Client: The target is a bacterial DUF4325 domain-containing protein, possibly just one domain of it: MTFFALKEFGSVLTGREYGKTIYGTLAEKLVHPAGLDFEGVESMGSSFGDEIVIPIARDQGNKIVVRNANQVITSCLMDIAEENQISIEIELRH
The starting binder is a nanobody: QVQLQESGGGLVQAGGSLRLSCAASGNISSIRWIGWYRQAPGKEREFVAAILRSGILMYADSVKGRFTISRDNAKNTVYLQMNSLKPEDTAVYYCASGSTDYWGQGTQVTVSS

A model of the two together, with the target as the first chain:
Amino acid sequence: MTFFALKEFGSVLTGREYGKTIYGTLAEKLVHPAGLDFEGVESMGSSFGDEIVIPIARDQGNKIVVRNANQVITSCLMDIAEENQISIEIELRH
Amino acid sequence: QVQLQESGGGLVQAGGSLRLSCAASGNISSIRWIGWYRQAPGKEREFVAAILRSGILMYADSVKGRFTISRDNAKNTVYLQMNSLKPEDTAVYYCASGSTDYWGQGTQVTVSS
């Protein structure tokens, strides 16, 4: 499984249009199954998260693994998962 | 607004089991998920498990296969069944909801070897 580091795009990730732009960048390089690495990310808006998480999960059986998500990010991910019927597995830092 | 009340913690030997309860009251229809976090002394609070309104279950990798989260809709209560407990599971366990920043007072789980 390949994990994409979102810290490359900032520590505060908000805005639907920014999310669409980042997904467009990642989509050219995606190899499924793909996961997301939130190390260095302090917060994420639900609109930004929608544009990244949903299309990746849809292309891999409505499932996605994320790592290094803090409480704020995890809460956002749970909202996205509930709204879109996606399964998210949270990998804790070891 | 939503109120959450945890219960069911205690002292148990390694390999044992406990069941935690989280009773929800208030604006129940606004709840999108109910979940459990835990905090051990000297560590950051970490995610344990959640149940979404849709019924989807989420688990941290460290508890998957040992812990089971469930809901009793008639009682508006979420349960965390903790089996095969390890000393590393020793922590204060907190219930949380996505419709609020409320964290209860927590319930202590202590697993002795």
Where do they meet?

Consultant: Along a target helix and the neighboring strand and loops. Numbering is sequential along each chain, not an antibody scheme. The binder's CDR1 and CDR2 face the helix, including Met78 and the acidic Asp79, Glu82 and Glu83. CDR2 and the framework also cover the target's Ile88, Ile90 and Leu92. All structures and effects here are computed, not measured by experiment.

Client: Is R32Y expected to increase the binder's affinity for the target?

Consultant: No, a large decrease is expected. In CDR1, Arg32 forms salt bridges with target Asp79 and Glu83 and rests against Glu82. With tyrosine, no reliable pose emerges, plausibly because a neutral ring cannot replace that charge pairing. The starting design remains the running best.

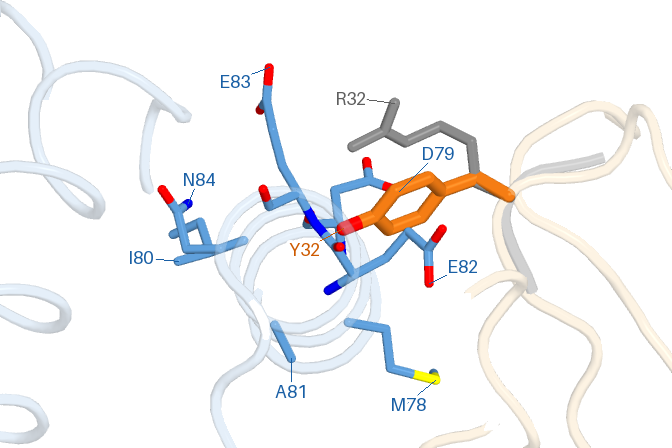
R32Y overlaid on the earlier pose near target Asp79, Glu82 and Glu83, with the old side chain gray, the new one orange and target residues blue. The close-ups each come from a single predicted structure, whose polar contacts are dashed; the text goes by what most predictions agree on, which may be fewer bonds.

Client: If we swap in R53T, S54R and M58I, does the binder hold on any differently?

Consultant: Yes, it is predicted to lose hold. In CDR2, Arg53 and Ser54 hydrogen-bond to target Glu82, while Met58 lies against target Met78, Ile88 and Ile90. The variant's placement is uncertain, so contacts cannot single out a cause. It is dropped.

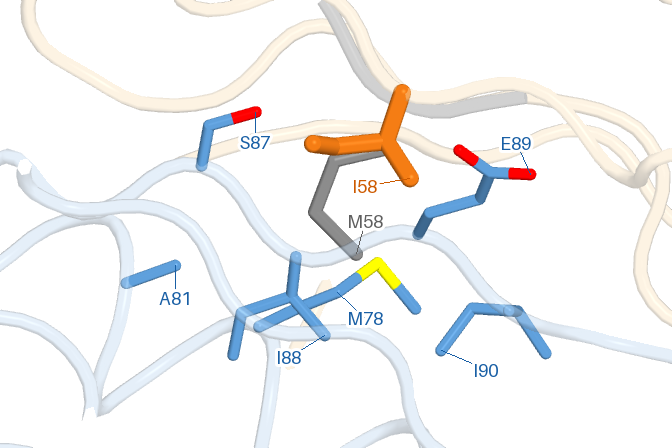
M58I overlaid on the earlier pose near target Met78, Ile88 and Ile90.

Client: So if I introduce M58N, S99G and T100P, does binding go down?

Consultant: Yes, predicted binding drops sharply, with no dependable pose. Ser99 and Thr100 in CDR3 have no steady contacts to lose, though glycine and proline could reshape the loop. Polar asparagine also seems a poor match for the greasy patch under Met58. The running best stands.

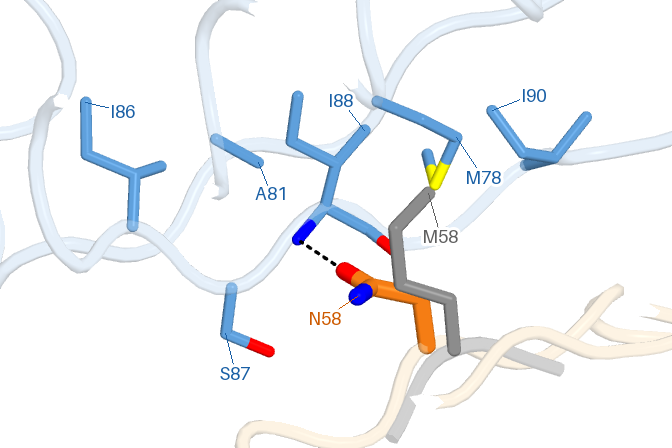
M58N near target Met78, Ile88 and Ile90.

Client: Does combining L52I, M58V and Y59F leave binding intact?

Consultant: No, it is predicted to impair binding severely, leaving the pose unresolved. In CDR2, Leu52 nestles against target Met78, Ala81 and Glu82, while Tyr59 only grazes the strand. Isoleucine changes the shape at 52 and valine shortens the reach at 58, so fit may matter beyond hydrophobicity. None is kept.

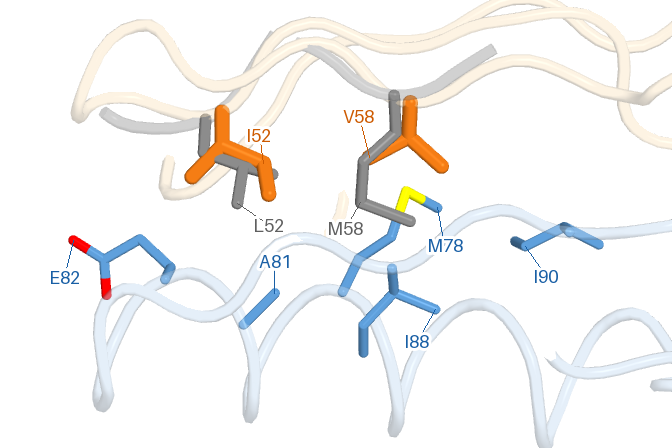
M58V and L52I near target Met78, Ala81, Glu82, Ile88 and Ile90.

Client: Are W33Y, S54K and Y59F expected to increase affinity?

Consultant: No, a steep decrease is expected, and the binder finds no clear placement. Trp33 in CDR1 covers target Ser75 and Met78 and hydrogen-bonds to Asp79. Tyrosine may not reproduce that geometry, but Ser54's side-chain bond to target Glu82 goes too, so the cause stays open. We keep the starting design.

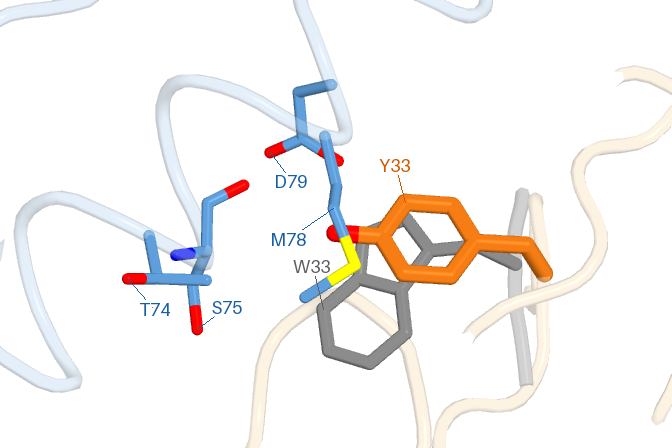
W33Y overlaid on the earlier pose near target Ser75, Met78 and Asp79.

Client: With S54R, S99R and T100L, does the binder hold on differently?

Consultant: Yes, it holds on better in the prediction. Arg54 keeps the backbone hydrogen bond to target Glu82, trades serine's side-chain bond for a salt bridge, and reaches Gln85. CDR3 now joins in: Arg99 pairs with target Asp79, and Leu100 settles on target Gln71 and Ser75, while the binder's Trp103 leaves Gln71. Charge pairing and added packing probably help, though no mutation can be credited alone. This becomes the running best.

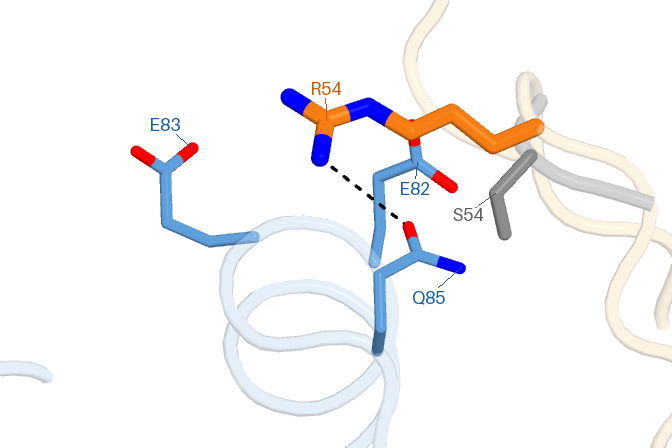
S54R beside target Glu82, Glu83 and Gln85.

Client: If I add R32N to that, does binding go down?

Consultant: Yes, it is predicted to fall steeply. Arg32 here touches target Glu82 and forms a salt bridge with Glu83. Shorter, neutral asparagine instead hydrogen-bonds to Asp79, and the pose shifts. The binder's Trp33 loses target Ser75 and its bond to Asp79, and framework Tyr37 loses its bond to target Thr74. As with tyrosine, the missing charge is a likely cause. Arg32 stays.

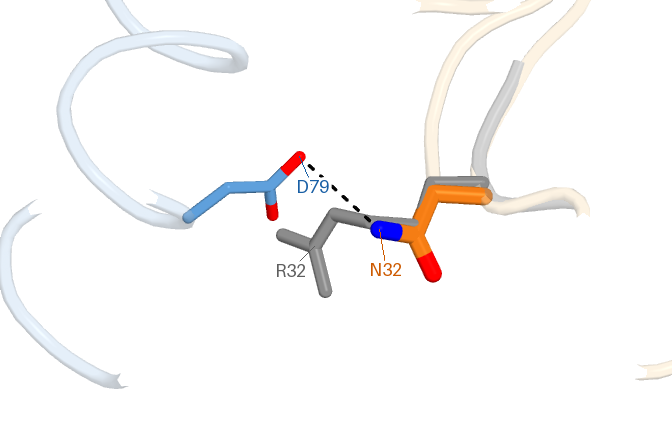
R32N near target Asp79, with the old binder laid onto the new pose.

Client: Do R32K, R53T and D101S leave binding intact?

Consultant: Yes, and they are predicted to improve it. Lys32 preserves the salt bridge to target Glu83 and lies along Asp79, Glu82 and Glu83. Thr53 keeps the hydrogen bond to Glu82, which comes from the backbone and needs no arginine. Position 101 in CDR3 makes no steady contact either way, though removing a negative charge might suit an acidic target surface. All three enter the running best, with their separate shares unknown.

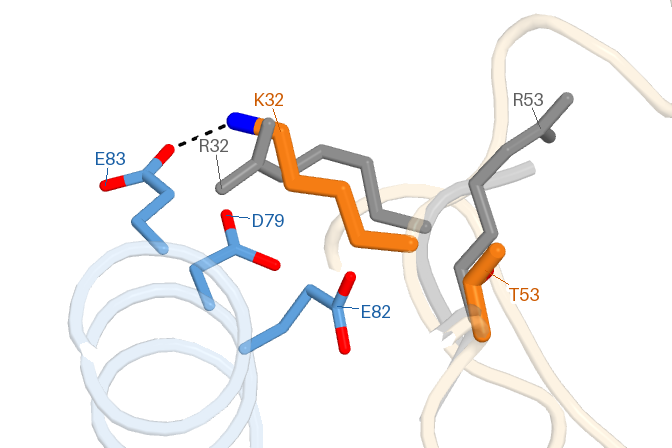
R32K and R53T beside target Asp79, Glu82 and Glu83.

Client: Should we expect higher affinity from T53D, R54W and Y59R?

Consultant: No, much lower affinity is expected, without a trustworthy pose. Arg54 has a salt bridge to target Glu82 and hydrogen bonds to the backbone of Glu82 and Glu83. Tryptophan removes its charge, while Asp53 brings a potentially repelling one. The part played by the barely engaged position 59 is unclear. The variant is discarded.

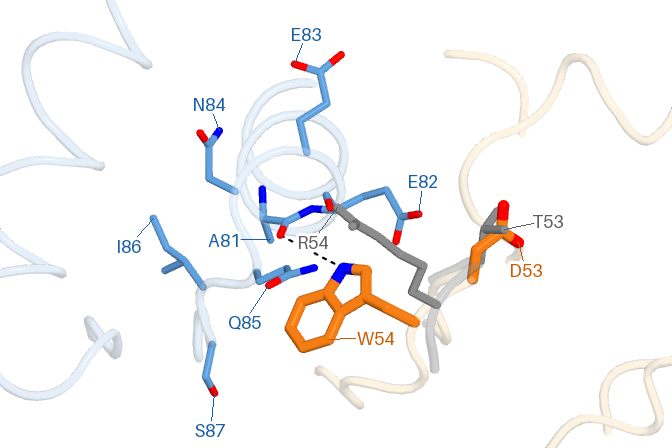
R54W and T53D near target Glu82, Glu83 and Gln85.

Client: Does swapping in K32R, R99G and L100P change the binder's hold?

Consultant: Yes, it is predicted to lose much of its hold, and its placement becomes uncertain. Glycine cannot make Arg99's salt bridge to target Asp79, and proline is unlikely to mimic Leu100 on Gln71 and Ser75. Arg32 is tolerated in earlier designs, so I suspect the CDR3 mutations. The running best is unchanged.

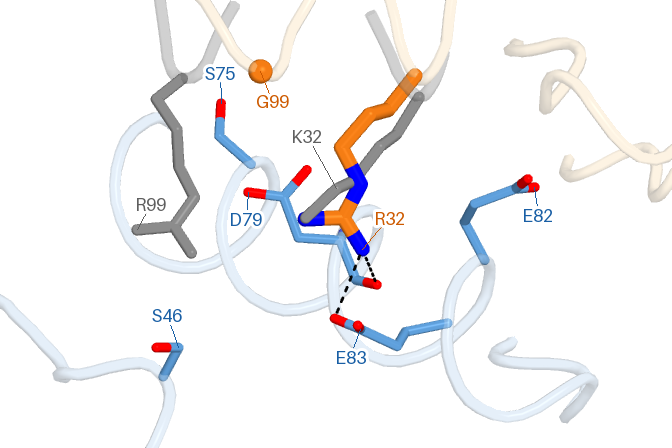
K32R and R99G near target Asp79, Glu82 and Glu83.

Client: And with K32R, R54S and L100T, does binding go down?

Consultant: Yes, the predicted drop is large, with no settled pose. These restore starting residues, giving up Arg54's charge at target Glu82 and Leu100's hydrophobic bulk over Gln71 and Ser75. Keeping Arg99 is apparently not enough to compensate. We keep the running best.

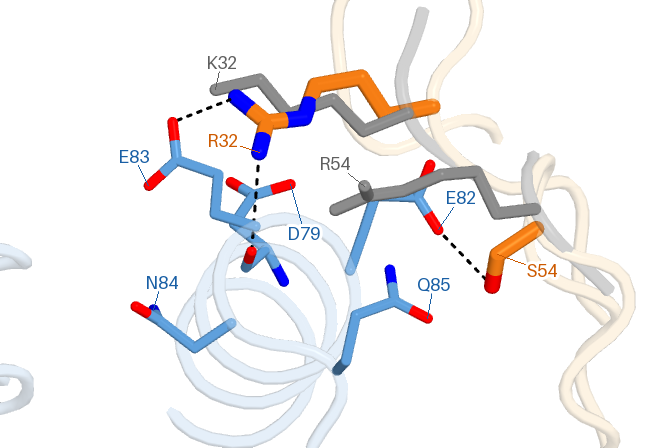
R54S and K32R near target Asp79, Glu82, Glu83 and Gln85.

Client: Does binding survive K32R, T53W and R54S?

Consultant: No, it is predicted to suffer badly. Arg32 merely brushes target Glu82 and lacks Lys32's salt bridge to Glu83. Ser54 hydrogen-bonds to Glu82 but provides neither the salt bridge nor the Gln85 contact. Trp53 retains the backbone bond to Glu82. Lost charge pairing is the likeliest explanation, and none of these carries forward.

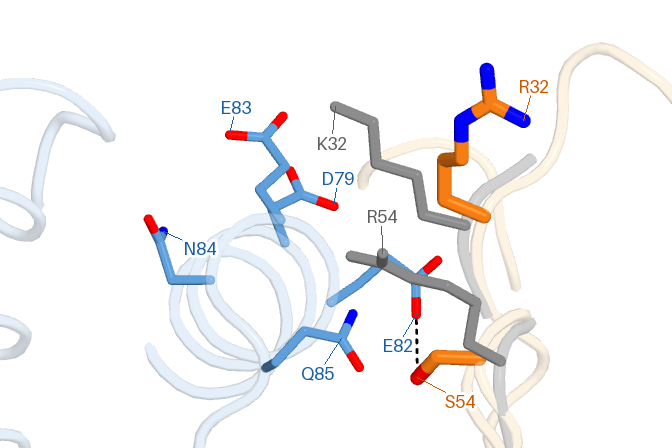
R54S and K32R beside target Glu82, Glu83 and Gln85.

Client: Are K32R, R54H and L100I expected to raise affinity?

Consultant: No, a large decrease is expected. Arg32 touches target Glu82 without pairing with Glu83. His54, shorter than arginine and mostly neutral, keeps only the Gln85 contact. Ile100 makes no steady contact where leucine covers target Gln71 and Ser75. The binder's Thr53 gains a hydrogen bond to Glu82 and its Trp103 returns to Gln71, but that apparently falls short. The running best stays.

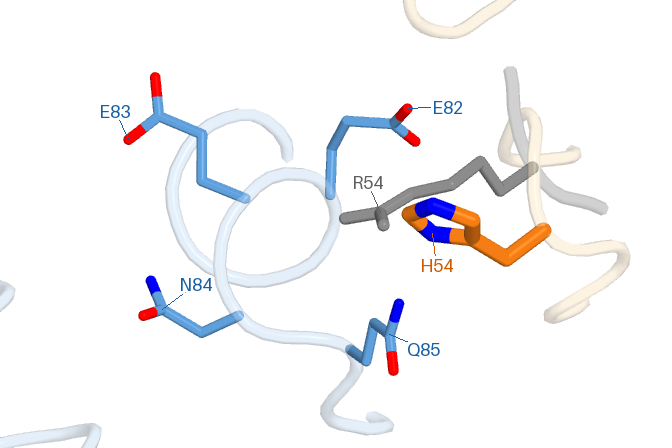
R54H beside target Glu82, Glu83 and Gln85.

Client: If we swap in M58I alone, does the binder hold on differently?

Consultant: Yes, it is predicted to hold on better. Methionine touches target Met78, Ile88 and Ile90, whereas isoleucine touches just the strand's Ile88 and Ile90. The contacts alone don't explain the gain, though a less flexible hydrophobic side chain may seat there more cheaply. Ile58 joins the running best. That design now includes R53T, S54R and M58I, the same set that fares worse on the starting design, so the surrounding sequence matters.

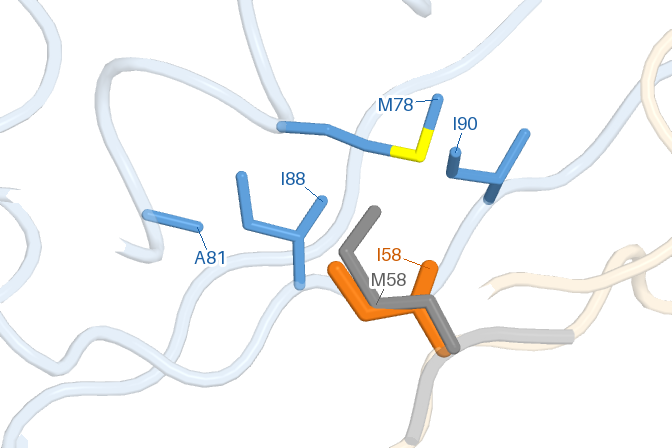
M58I beside target Met78, Ile88 and Ile90.

Client: So if I introduce W33L, R54Y and I56N, does binding go down?

Consultant: Yes, predicted binding falls a long way, and no credible pose remains. Leucine cannot supply Trp33's hydrogen bond to target Asp79, and tyrosine lacks Arg54's charge for Glu82. Asparagine replaces CDR2's Ile56, which leans on target Gln85. Any of these could contribute, and the variant is set aside.

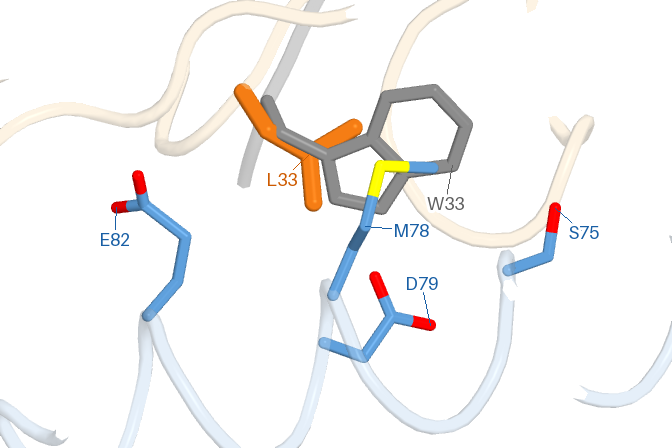
W33L near target Ser75, Met78 and Asp79.

Client: Does L52I by itself leave binding intact?

Consultant: No, it is predicted to impair binding greatly, leaving the binder without a reliable placement. Leu52 here sits against target Ala81 and Glu82. Isoleucine is the same size but branches closer to the backbone, which may crowd the helix or distort CDR2. This could also account for the earlier variant containing L52I. Leu52 stays.

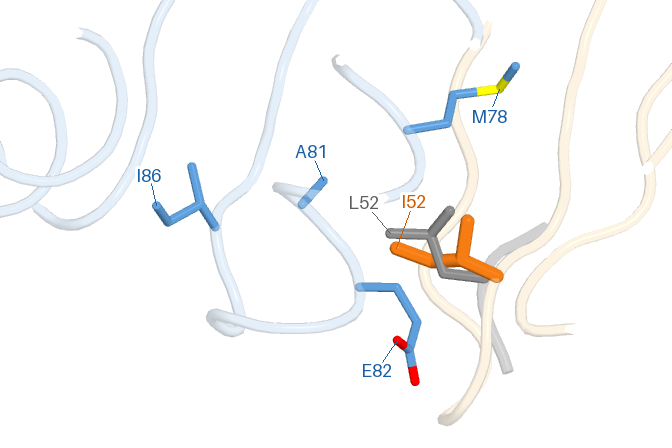
L52I near target Met78, Ala81 and Glu82.

Client: Is an increase in affinity expected from K32Y, W33I and R99W?

Consultant: No, a major decrease is expected, with the pose in doubt. These remove the charges that pair Lys32 with target Glu83 and Arg99 with Asp79, along with Trp33's hydrogen-bond donor for Asp79. Aromatic and hydrophobic replacements probably leave those acids poorly satisfied. The running best stands.

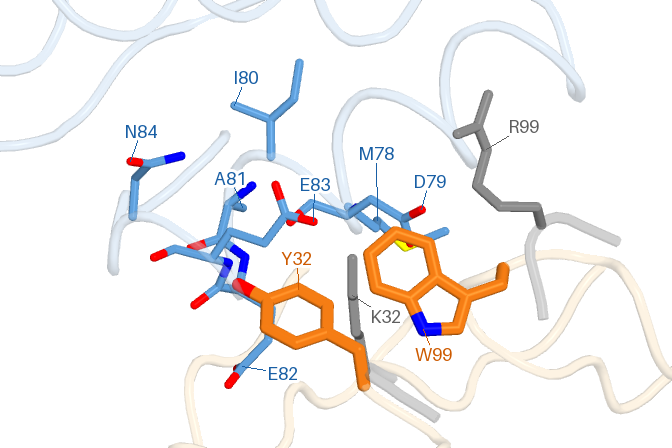
R99W and K32Y overlaid on the earlier pose near target Asp79, Glu82 and Glu83.

Client: With L52I, R54S and I58M, does the binder hold on any differently?

Consultant: Yes, it is predicted to lose hold badly, with no convincing pose. L52I is already damaging alone. Serine also gives up Arg54's salt bridge to target Glu82, and methionine undoes the favorable change over Ile88 and Ile90. None is retained.

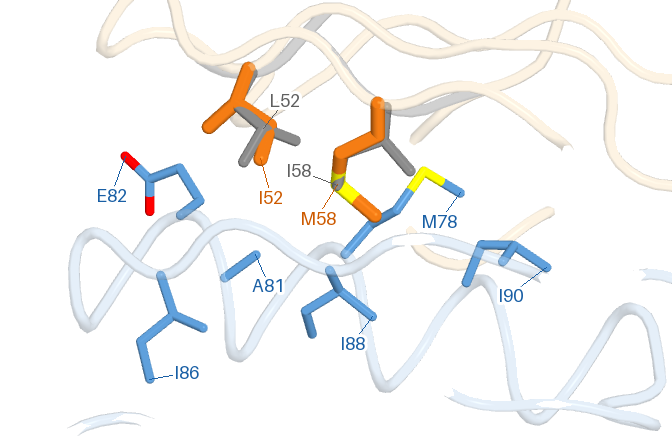
I58M and L52I near target Met78, Ala81, Glu82, Ile88 and Ile90.

Client: Which design comes out best overall?

Consultant: The one carrying R32K, R53T, S54R, M58I, S99R, T100L and D101S. It has a confidently modelled interface and is predicted to bind far better than the start: QVQLQESGGGLVQAGGSLRLSCAASGNISSIKWIGWYRQAPGKEREFVAAILTRGILIYADSVKGRFTISRDNAKNTVYLQMNSLKPEDTAVYYCASGRLSYWGQGTQVTVSS

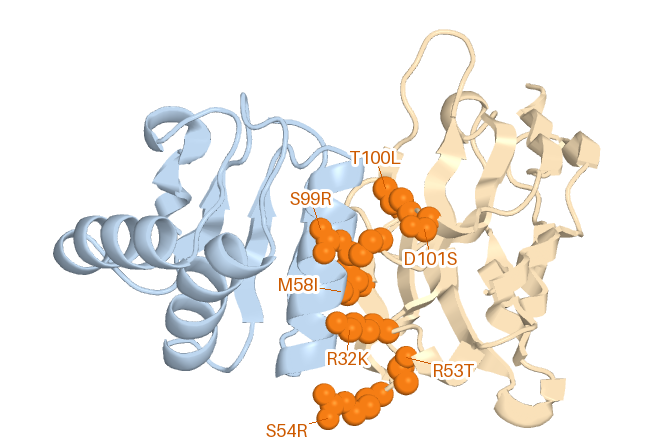
The final complex, with the target pale blue, the binder pale orange and side chains that differ from the start as orange spheres.

Client: What does this target want from a binder?

Consultant: The predictions favor long, positively charged side chains around the acidic helix: Lys32 for target Glu83, Arg54 for Glu82 and Arg99 for Asp79. They also favor closely fitted hydrophobic residues: Leu52 against target Ala81 and Glu82, Ile58 on Ile88 and Ile90, and Leu100 over Gln71 and Ser75. Trp33 offers both packing on target Met78 and a hydrogen bond to Asp79. Position 53 works through its backbone, and threonine suffices.

The framework contributes too, although no variant tests it. The binder's Tyr37 and Phe47 meet target Thr74 and Met78, its Asp61 bonds backbone to backbone with target Ile90, and its Lys64 pairs with target Glu89.

The clearest things to avoid, according to the predictions, are tyrosine or asparagine at 32 and isoleucine at 52. Variants that replace Trp33, remove Arg54 or Arg99, shorten position 58 or put proline in CDR3 also fare poorly, but those mutations come only in groups, so each warning is less certain.